The binder covered a largely helical patch of 2-amino-4-hydroxy-6-hydroxymethyldihydropteridine diphosphokinase, a folate biosynthesis enzyme, here from Chloroflexota. The patch and its flanking loops mixed aromatic and aliphatic side chains with several arginines.

Target sequence: MATIYISLGSNQGDLLYNLQRAKEVLQHRQWVVLDVCSPIYVSEPWGKINQPWFLNQVCRAQTELSPRALIRFFRAIEYDMGRRHDEEERWGPRIIDIDLLDYDGRVEKDHIVEVPHPRLHERRFVLVPLNDIAPDWRHPVLGKTAAELLAACPDTSKVHPL

Starting binder, a 78-residue minibinder: MKLKEKLTKREIDQIKLDTLISLMMGDIDLEKPEEEIIEEILEFFGKLDKEKAEKHYELLQEFAKEAIEEIREEIKKQ

This is the structural model for those sequences.
């Protein structure tokens, strides 16, 4: 049983529905059990380009899946949710992003797995919701807490509660 | 085409999800012939839910073909 942190993001379609659906599917067969989720946050488009705003959320969960199995499970959910549900035609665009932020404090990198997430400390849309549920979570490489990482984050994007 | 009309859309969507899970989590070599990949998907699916694997065998074969094509197309875009 490992404690993990998961980042959820959506900027296409029914954003609230997409976040809710992803959390339901994540708990499929109890492979992942969510124990706390942050409030949902509205995040400014990165780089101030003409892009839709994001809804973002971070959850803490428990799992018996390995990091590799977990990443592949996330990709399956992302592909499934991006399908065109009306017909058996081609797949639609990706409407949900599911990222593994931390896996029980491990430091691992291969062609599939990278934990802790390599850019979490650079992203306010991750650090703000993470700080909400786990301000004292400590980055296993940088040695800083979520609160300290947020305070030092170079990302100036606006992130505010929905 | 057996008993397809007895499944709800929700049940079909769940079977499609479990098929994708079987392909992705099974760590299957996509360079193999399609028929071998389908057999591995069905074997993995059988570990998830033996009853559904046996009851909906033909439908699972069709969904496995679709999943293989989809993932191959996704890789090709990269």
């Amino acid at each position: 049983m490992a404690t993990i942190y998961i980042s959820l993001g959506s900027n296409q379609g029914d954003l609230l529905y997409n976040l809710q659906r992803a959390k339901e599917v994540l708990q499929h067969r109890q492979w992942v059990v969510l124990d706390v989720c942050s409030p949902i946050y509205v995040s400014e488009p990165w780089g101030k380009i003409n892009q839709p705003w994001f809804l973002n959320q971070v959850c803490r969960a428990q799992t018996e899946l390995s990091p590799r199995a977990l990443i592949r499970f996330f990709r399956a959910i992302e592909y499934d949710m991006g399908r065109r549900h009306d017909e058996e035609e081609r797949w639609g665009p990706r409407i949900i992003d599911i990222d593994l932020l931390d896996y029980d404090g491990r430091v691992e990198k291969d062609h599939i797995v990278e934990v802790p997430h390599p850019r979490l400390h650079e992203r306010r849309f991750v650090l703000v919701p993470l700080n909400d549920i786990a301000p004292d979570w400590r980055h296993p490489v940088l040695g800083k807490t979520a609160a300290e990482l947020l305070a030092a984050c170079p990302d100036t994007s606006k992130v505010h509660p929905l | 085409m057996k008993l397809k009309e007895k499944l709800t859309k929700r049940e079909i969507d769940q079977i499609k999800l479990d098929t994708l899970i079987s392909l992705m989590m099974g760590d299957i070599d996509l360079e193999k012939p399609e028929e071998e990949i389908i057999e591995e998907i069905l074997e993995f699916f059988g570990k998830l839910d033996k009853e559904k694997a046996e009851k909906h065998y033909e439908l699972l074969q069709e969904f496995a073909k679709e999943a293989i094509e989809e993932i191959r197309e996704e890789i090709k875009k990269q």

All structures and effects described here were computed, by comparing predicted interfaces, and none was measured.

The binder's first helix supplied most of the starting interface, with Ile21 against target Trp31 and Phe73, and Met24 and Met25 on neighbouring surface. Its second helix reached target Arg29 and Trp31, and its third reached target Tyr79 and Trp91. Each round mutated the working design, meaning the best so far, and was compared with it.

Round 1 combined D18Q/E62K/E70L. In the first helix, Asp18 had a hydrogen bond to target His28 and a salt bridge to target Arg29. In the third, Glu62 had no steady partner and Glu70 rested against target Trp91. The set was predicted to be very harmful. The variant could not be placed reliably, so its contacts were unknown. Removing three negative charges may have suited this arginine-rich surface poorly, but no single mutation could be blamed.

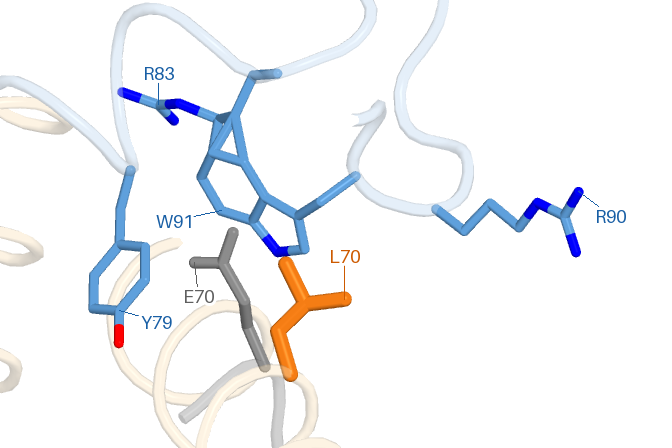
E70L laid onto the earlier pose near target Tyr79, Arg83, Arg90 and Trp91, with the old side chain gray, the new one orange and target residues blue. Only one of the repeated predictions is pictured each time, with dashes for its possible hydrogen bonds; the text counts only contacts that most of the models share.

Round 2 took E70L alone, replacing the glutamate beside target Trp91. This was expected to hurt, and the binding mode was again uncertain. Leucine can lie against a tryptophan ring, so the loss suggested that the carboxylate mattered, perhaps because target Arg83 was nearby.

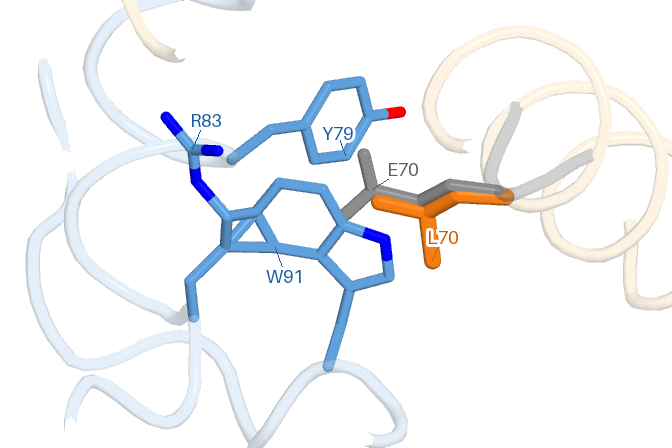
E70L laid onto the earlier pose, with target Tyr79, Arg83 and Trp91.

In round 3, M24F altered a first-helix methionine that lay against target Arg72, Ala76 and Tyr79. The mutation was predicted to be helpful and entered the working design. Phe24 kept those neighbours and added target Arg75. A broad, rigid ring probably covered the small alanine well while meeting the tyrosine and the aliphatic stems of the arginines.

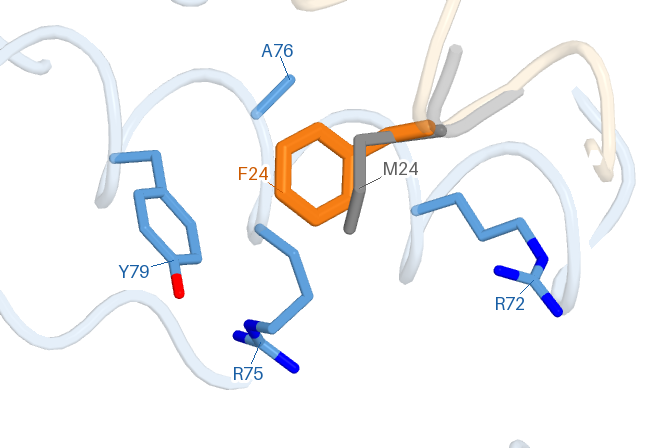
M24F among target Arg72, Arg75, Ala76 and Tyr79.

Round 4 made L20A one helical turn away, where Leu20 was touching target Tyr79 and Asp80. It was expected to help and was carried forward. Ala20 touched only Tyr79, but the binder's third helix rearranged its contacts with that tyrosine: Ala67 came against it and Glu70 formed a hydrogen bond to it, while Glu74 lost touch. Binder Phe24 also lost contact with target Arg72. The smaller side chain seemed to leave room for Tyr79 to settle between the binder's helices.

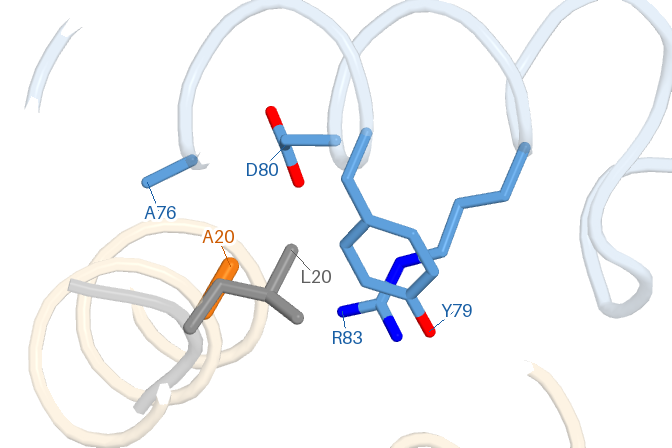
L20A with target Ala76, Tyr79, Asp80 and Arg83.

Round 5 brought I12L/T19V/H56Y, the first two in the first helix and the last in the third. None of the old residues had a steady target contact. Together the mutations were predicted to be helpful, and all three joined M24F/L20A in the working design. The new residues made no steady contact either, so the interface did not explain the gain. Better packing within the binder was possible, though the share of each mutation was unknown.

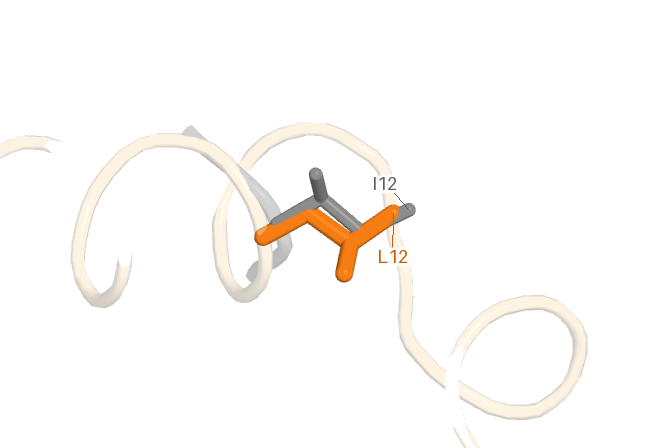
I12L, with no target residue close enough to be drawn.

Round 6 tried D18P, at the aspartate bonded to target His28 and Arg29. The change was expected to hurt badly. Pro18 had no steady partner, and binder Leu48 no longer nestled against Arg29. Across the site, binder Ile71 moved from target Tyr79 to Trp91, and binder Glu70 met target Arg90. Proline lacks both the carboxylate and the backbone NH that a helix normally uses, so lost bonds and a distorted helix may both have contributed.

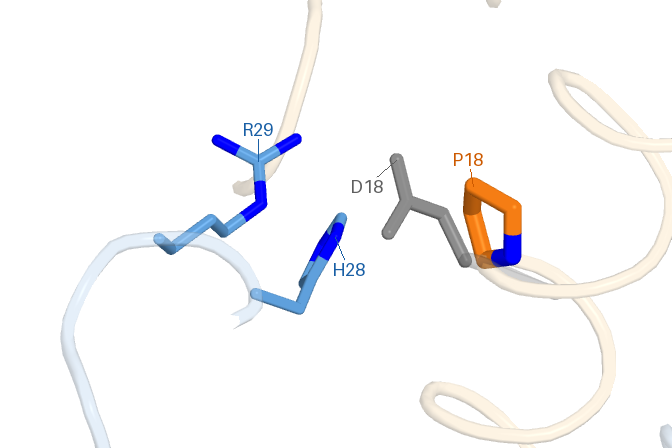
D18P beside target His28 and Arg29.

K16Y/L17I/L48Y followed in round 7. In the first helix, Lys16 had a salt bridge to target Glu89, and Leu17 touched target Val25, His28 and Asp80. Leu48, in the second helix, leaned on target Arg29 and Trp31 and made a backbone hydrogen bond to Arg29. The combination was predicted to be strongly harmful and gave no dependable placement. It removed a charge pair and reshaped two fitted leucines, any of which could have been costly.

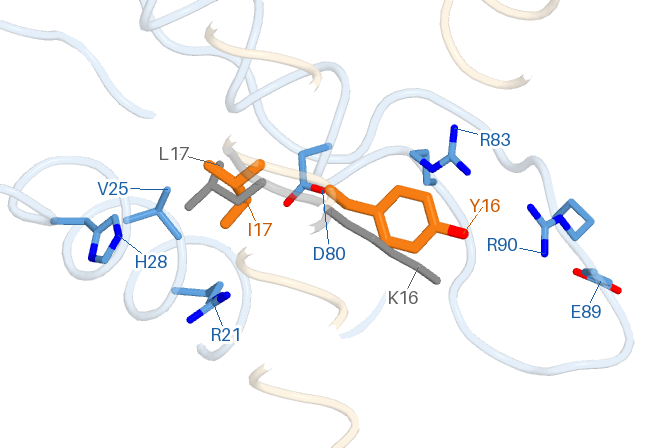
L17I and K16Y with target residues including Val25, His28, Asp80 and Glu89.

Round 8 introduced M25Y/D27G/A67V. Met25 sat among target Trp31, Leu65, Ala69, Arg72 and Phe73. Asp27, in the loop after the first helix, lay against target Arg72 and formed a salt bridge with it, and Ala67 touched target Tyr79. The three together were expected to hurt considerably. Tyr25 kept only Ala69, Gly27 just grazed Arg72, Val67 stayed on Tyr79, and binder Ile71 gained target Trp91. A rigid tyrosine probably could not follow the hollow that flexible methionine had filled, and glycine offered no charge, but the effects could not be separated.

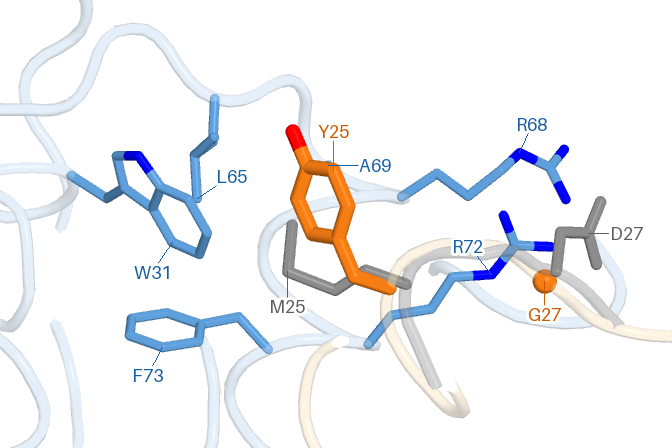
M25Y and D27G with target Trp31, Leu65, Arg68, Ala69, Arg72 and Phe73.

Round 9 grouped F24L/A67V/E70L. Phe24 covered target Arg75, Ala76 and Tyr79, and Ala67 also touched Tyr79. By now Glu70 had hydrogen bonds to target Tyr79 and Trp91, lay against Trp91, and had a salt bridge to target Arg83. The prediction was that this set would be very harmful, and the model found no convincing arrangement of the complex. All three mutations bordered Tyr79, and a leucine side chain at position 70 could make none of the glutamate's polar bonds, although its share of the loss was unclear.

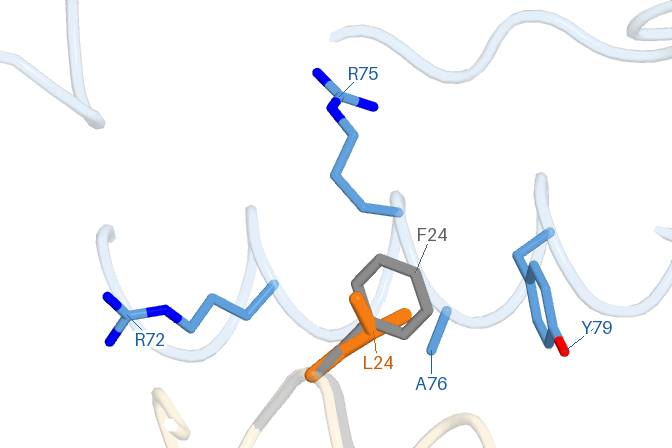
F24L laid onto the earlier pose, with target Arg72, Arg75, Ala76 and Tyr79.

Round 10 used F24V alone, at the ring spanning target Arg75, Ala76 and Tyr79. It was expected to hurt severely, leaving the binder's position in doubt. Valine is short, branches next to the backbone and is a poor helix former, so it probably could not cover the surface that phenylalanine and methionine had reached.

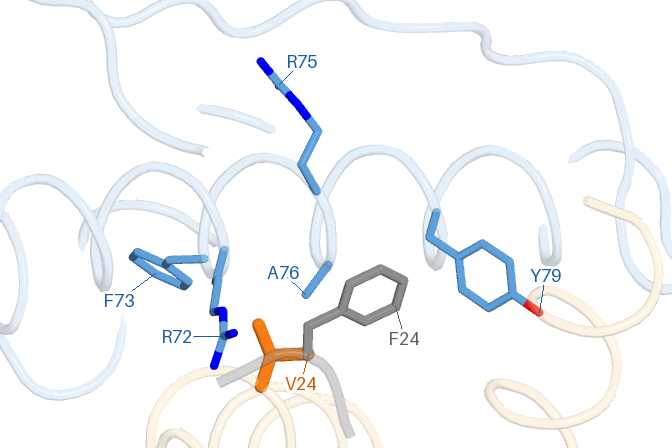
F24V with target Arg72, Phe73, Arg75, Ala76 and Tyr79.

In round 11, L48Y replaced the leucine that touched target Arg29 and Trp31 and whose backbone bonded to Arg29. The mutation was predicted to be harmful. Tyr48 stayed against Trp31 but lost both the packing and the hydrogen bond with Arg29. The larger ring may have pushed the backbone out of bonding position. This loss was smaller than that in round 7, suggesting that K16Y or L17I had added to the damage there.

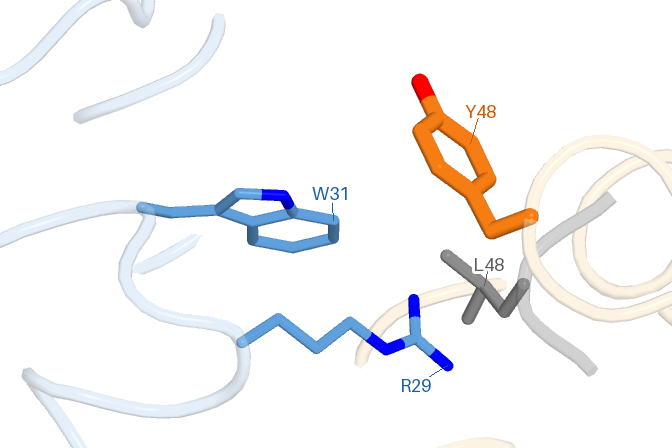
L48Y beside target Arg29 and Trp31.

Round 12 isolated F24L, again changing the residue over target Arg75, Ala76 and Tyr79. Leucine was expected to hurt a great deal, and no trustworthy pose emerged. This mutation could therefore have accounted for round 9 by itself. Hydrophobicity alone appeared insufficient here, since leucine has neither the flat face of phenylalanine nor the unbranched reach of methionine.

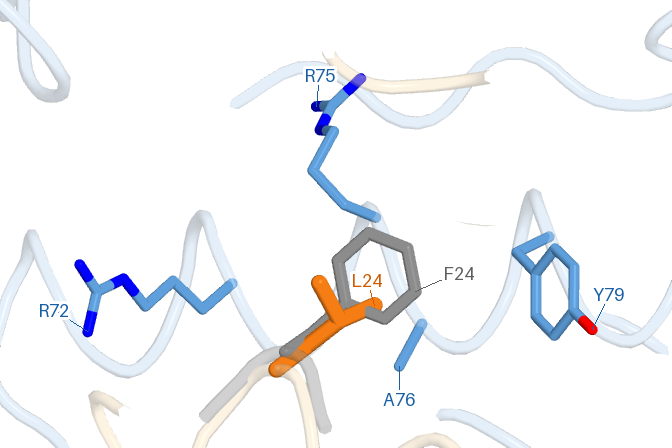
F24L among target Arg72, Arg75, Ala76 and Tyr79.

Round 13 made D13E at a first-helix position with no steady target contact. It was predicted to be harmless, without a gain, and was not kept. Glu13 only brushed target Arg21. The longer side chain preserved the charge and apparently remained too peripheral to matter.

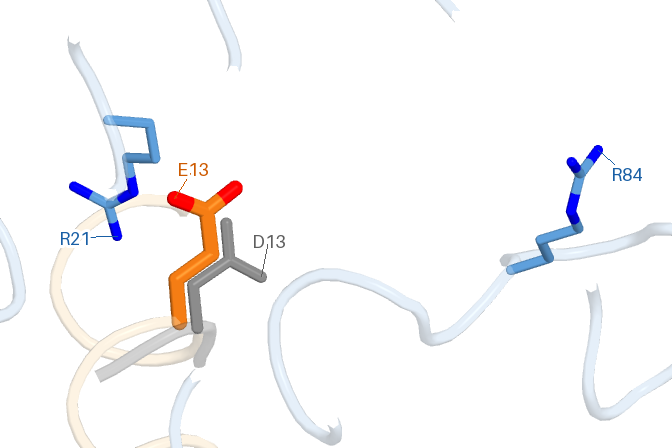
D13E with target Arg21 and Arg84.

Round 14 tested A20Y, at the alanine touching target Tyr79. A strongly harmful effect was predicted. Tyr20 spread over target Ala76, Tyr79, Asp80 and Arg83, but binder Ala67 lost its contact with Tyr79 and binder Glu70 its hydrogen bond to it. Binder Glu74 instead touched and hydrogen bonded to that tyrosine. This largely reversed the rearrangement of round 4, supporting the idea that bulk at position 20 kept the third helix from seating well, however much surface the side chain itself touched.

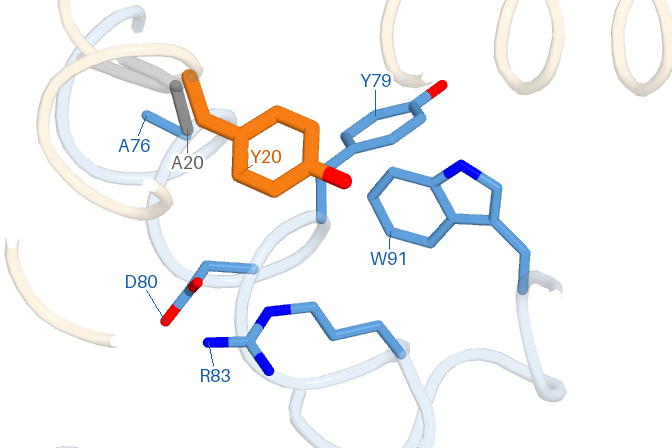
A20Y with target Ala76, Tyr79, Asp80, Arg83 and Trp91.

K9A, in round 15, shortened a lysine early in the first helix that had no steady partner on the target. It was expected neither to help nor to hurt, and the working design kept Lys9. Ala9 likewise made no steady contact, consistent with a position outside the interface.

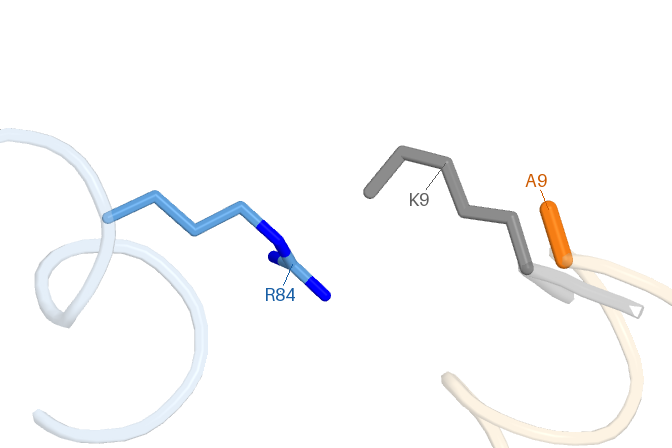
K9A near target Arg84.

Round 16 made Q14E. Gln14 had been hydrogen bonded to target His28 in the starting design but now only grazed it. The mutation was predicted to be harmless, though no improvement, and was set aside. Glu14 had no steady contact, so the remaining touch with His28 had probably contributed little.

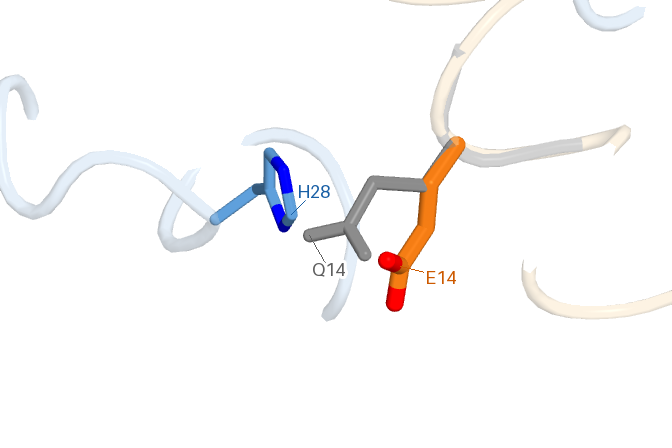
Q14E near target His28.

In round 17, F24E put a carboxylate in place of the ring lying on target Arg75, Ala76 and Tyr79. This was expected to hurt greatly, and the complex could not be modelled with confidence. Despite the neighbouring arginines, the spot seemed to call for nonpolar cover, and a charge held against alanine and tyrosine would be costly to strip of water.

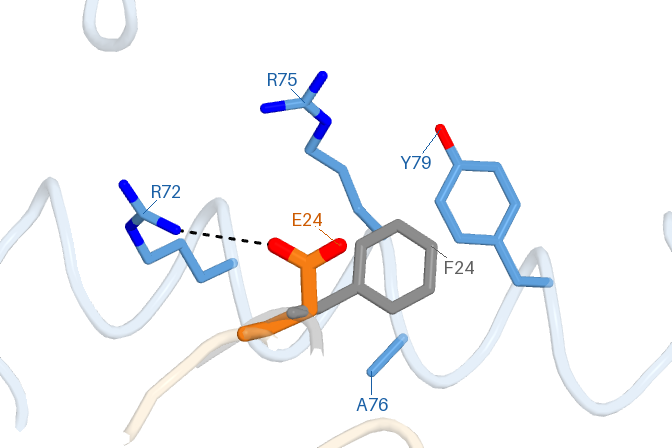
F24E among target Arg72, Arg75, Ala76 and Tyr79.

The best design overall came from round 5 and carried I12L/T19V/L20A/M24F/H56Y. Its interface was confidently modelled and was predicted to be far better than the starting one.

Final binder: MKLKEKLTKRELDQIKLDVAISLFMGDIDLEKPEEEIIEEILEFFGKLDKEKAEKYYELLQEFAKEAIEEIREEIKKQ

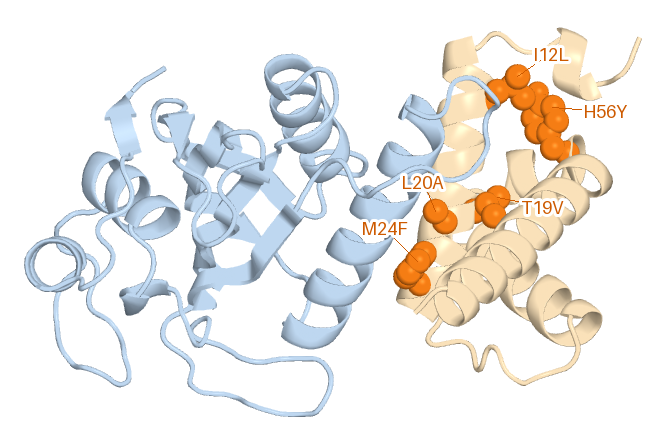
The whole final complex, with the target pale blue, the binder pale orange and side chains that differ from the start as orange spheres.

For this target, the predictions favored a nonpolar centre on the binder's first helix. Position 24 did best with phenylalanine over target Arg75, Ala76 and Tyr79, methionine was workable, and leucine, valine and glutamate were all very unfavorable. Position 20 did best with alanine, which appeared to let binder Ala67 and Glu70 join Ile71 around target Tyr79. Binder Leu17, Ile21 and Met25 covered the surface around target Val25, Trp31 and Phe73, though none was tested alone. At position 48, leucine was preferred to tyrosine against target Arg29 and Trp31.

Around that centre, the predictions favored keeping binder Asp18 for target His28 and Arg29, and binder Glu70 for target Tyr79, Arg83 and Trp91. Binder Lys16, Asp27 and Glu66 added salt bridges to target Glu89, Arg72 and Arg83 respectively, of untested individual value. Positions 9, 13 and 14 tolerated the mutations tried, and I12L/T19V/H56Y was favored only as a set. The changes to avoid were bulk at position 20, a small, branched aliphatic or acidic side chain at 24, proline at 18, tyrosine at 48 and leucine in place of Glu70.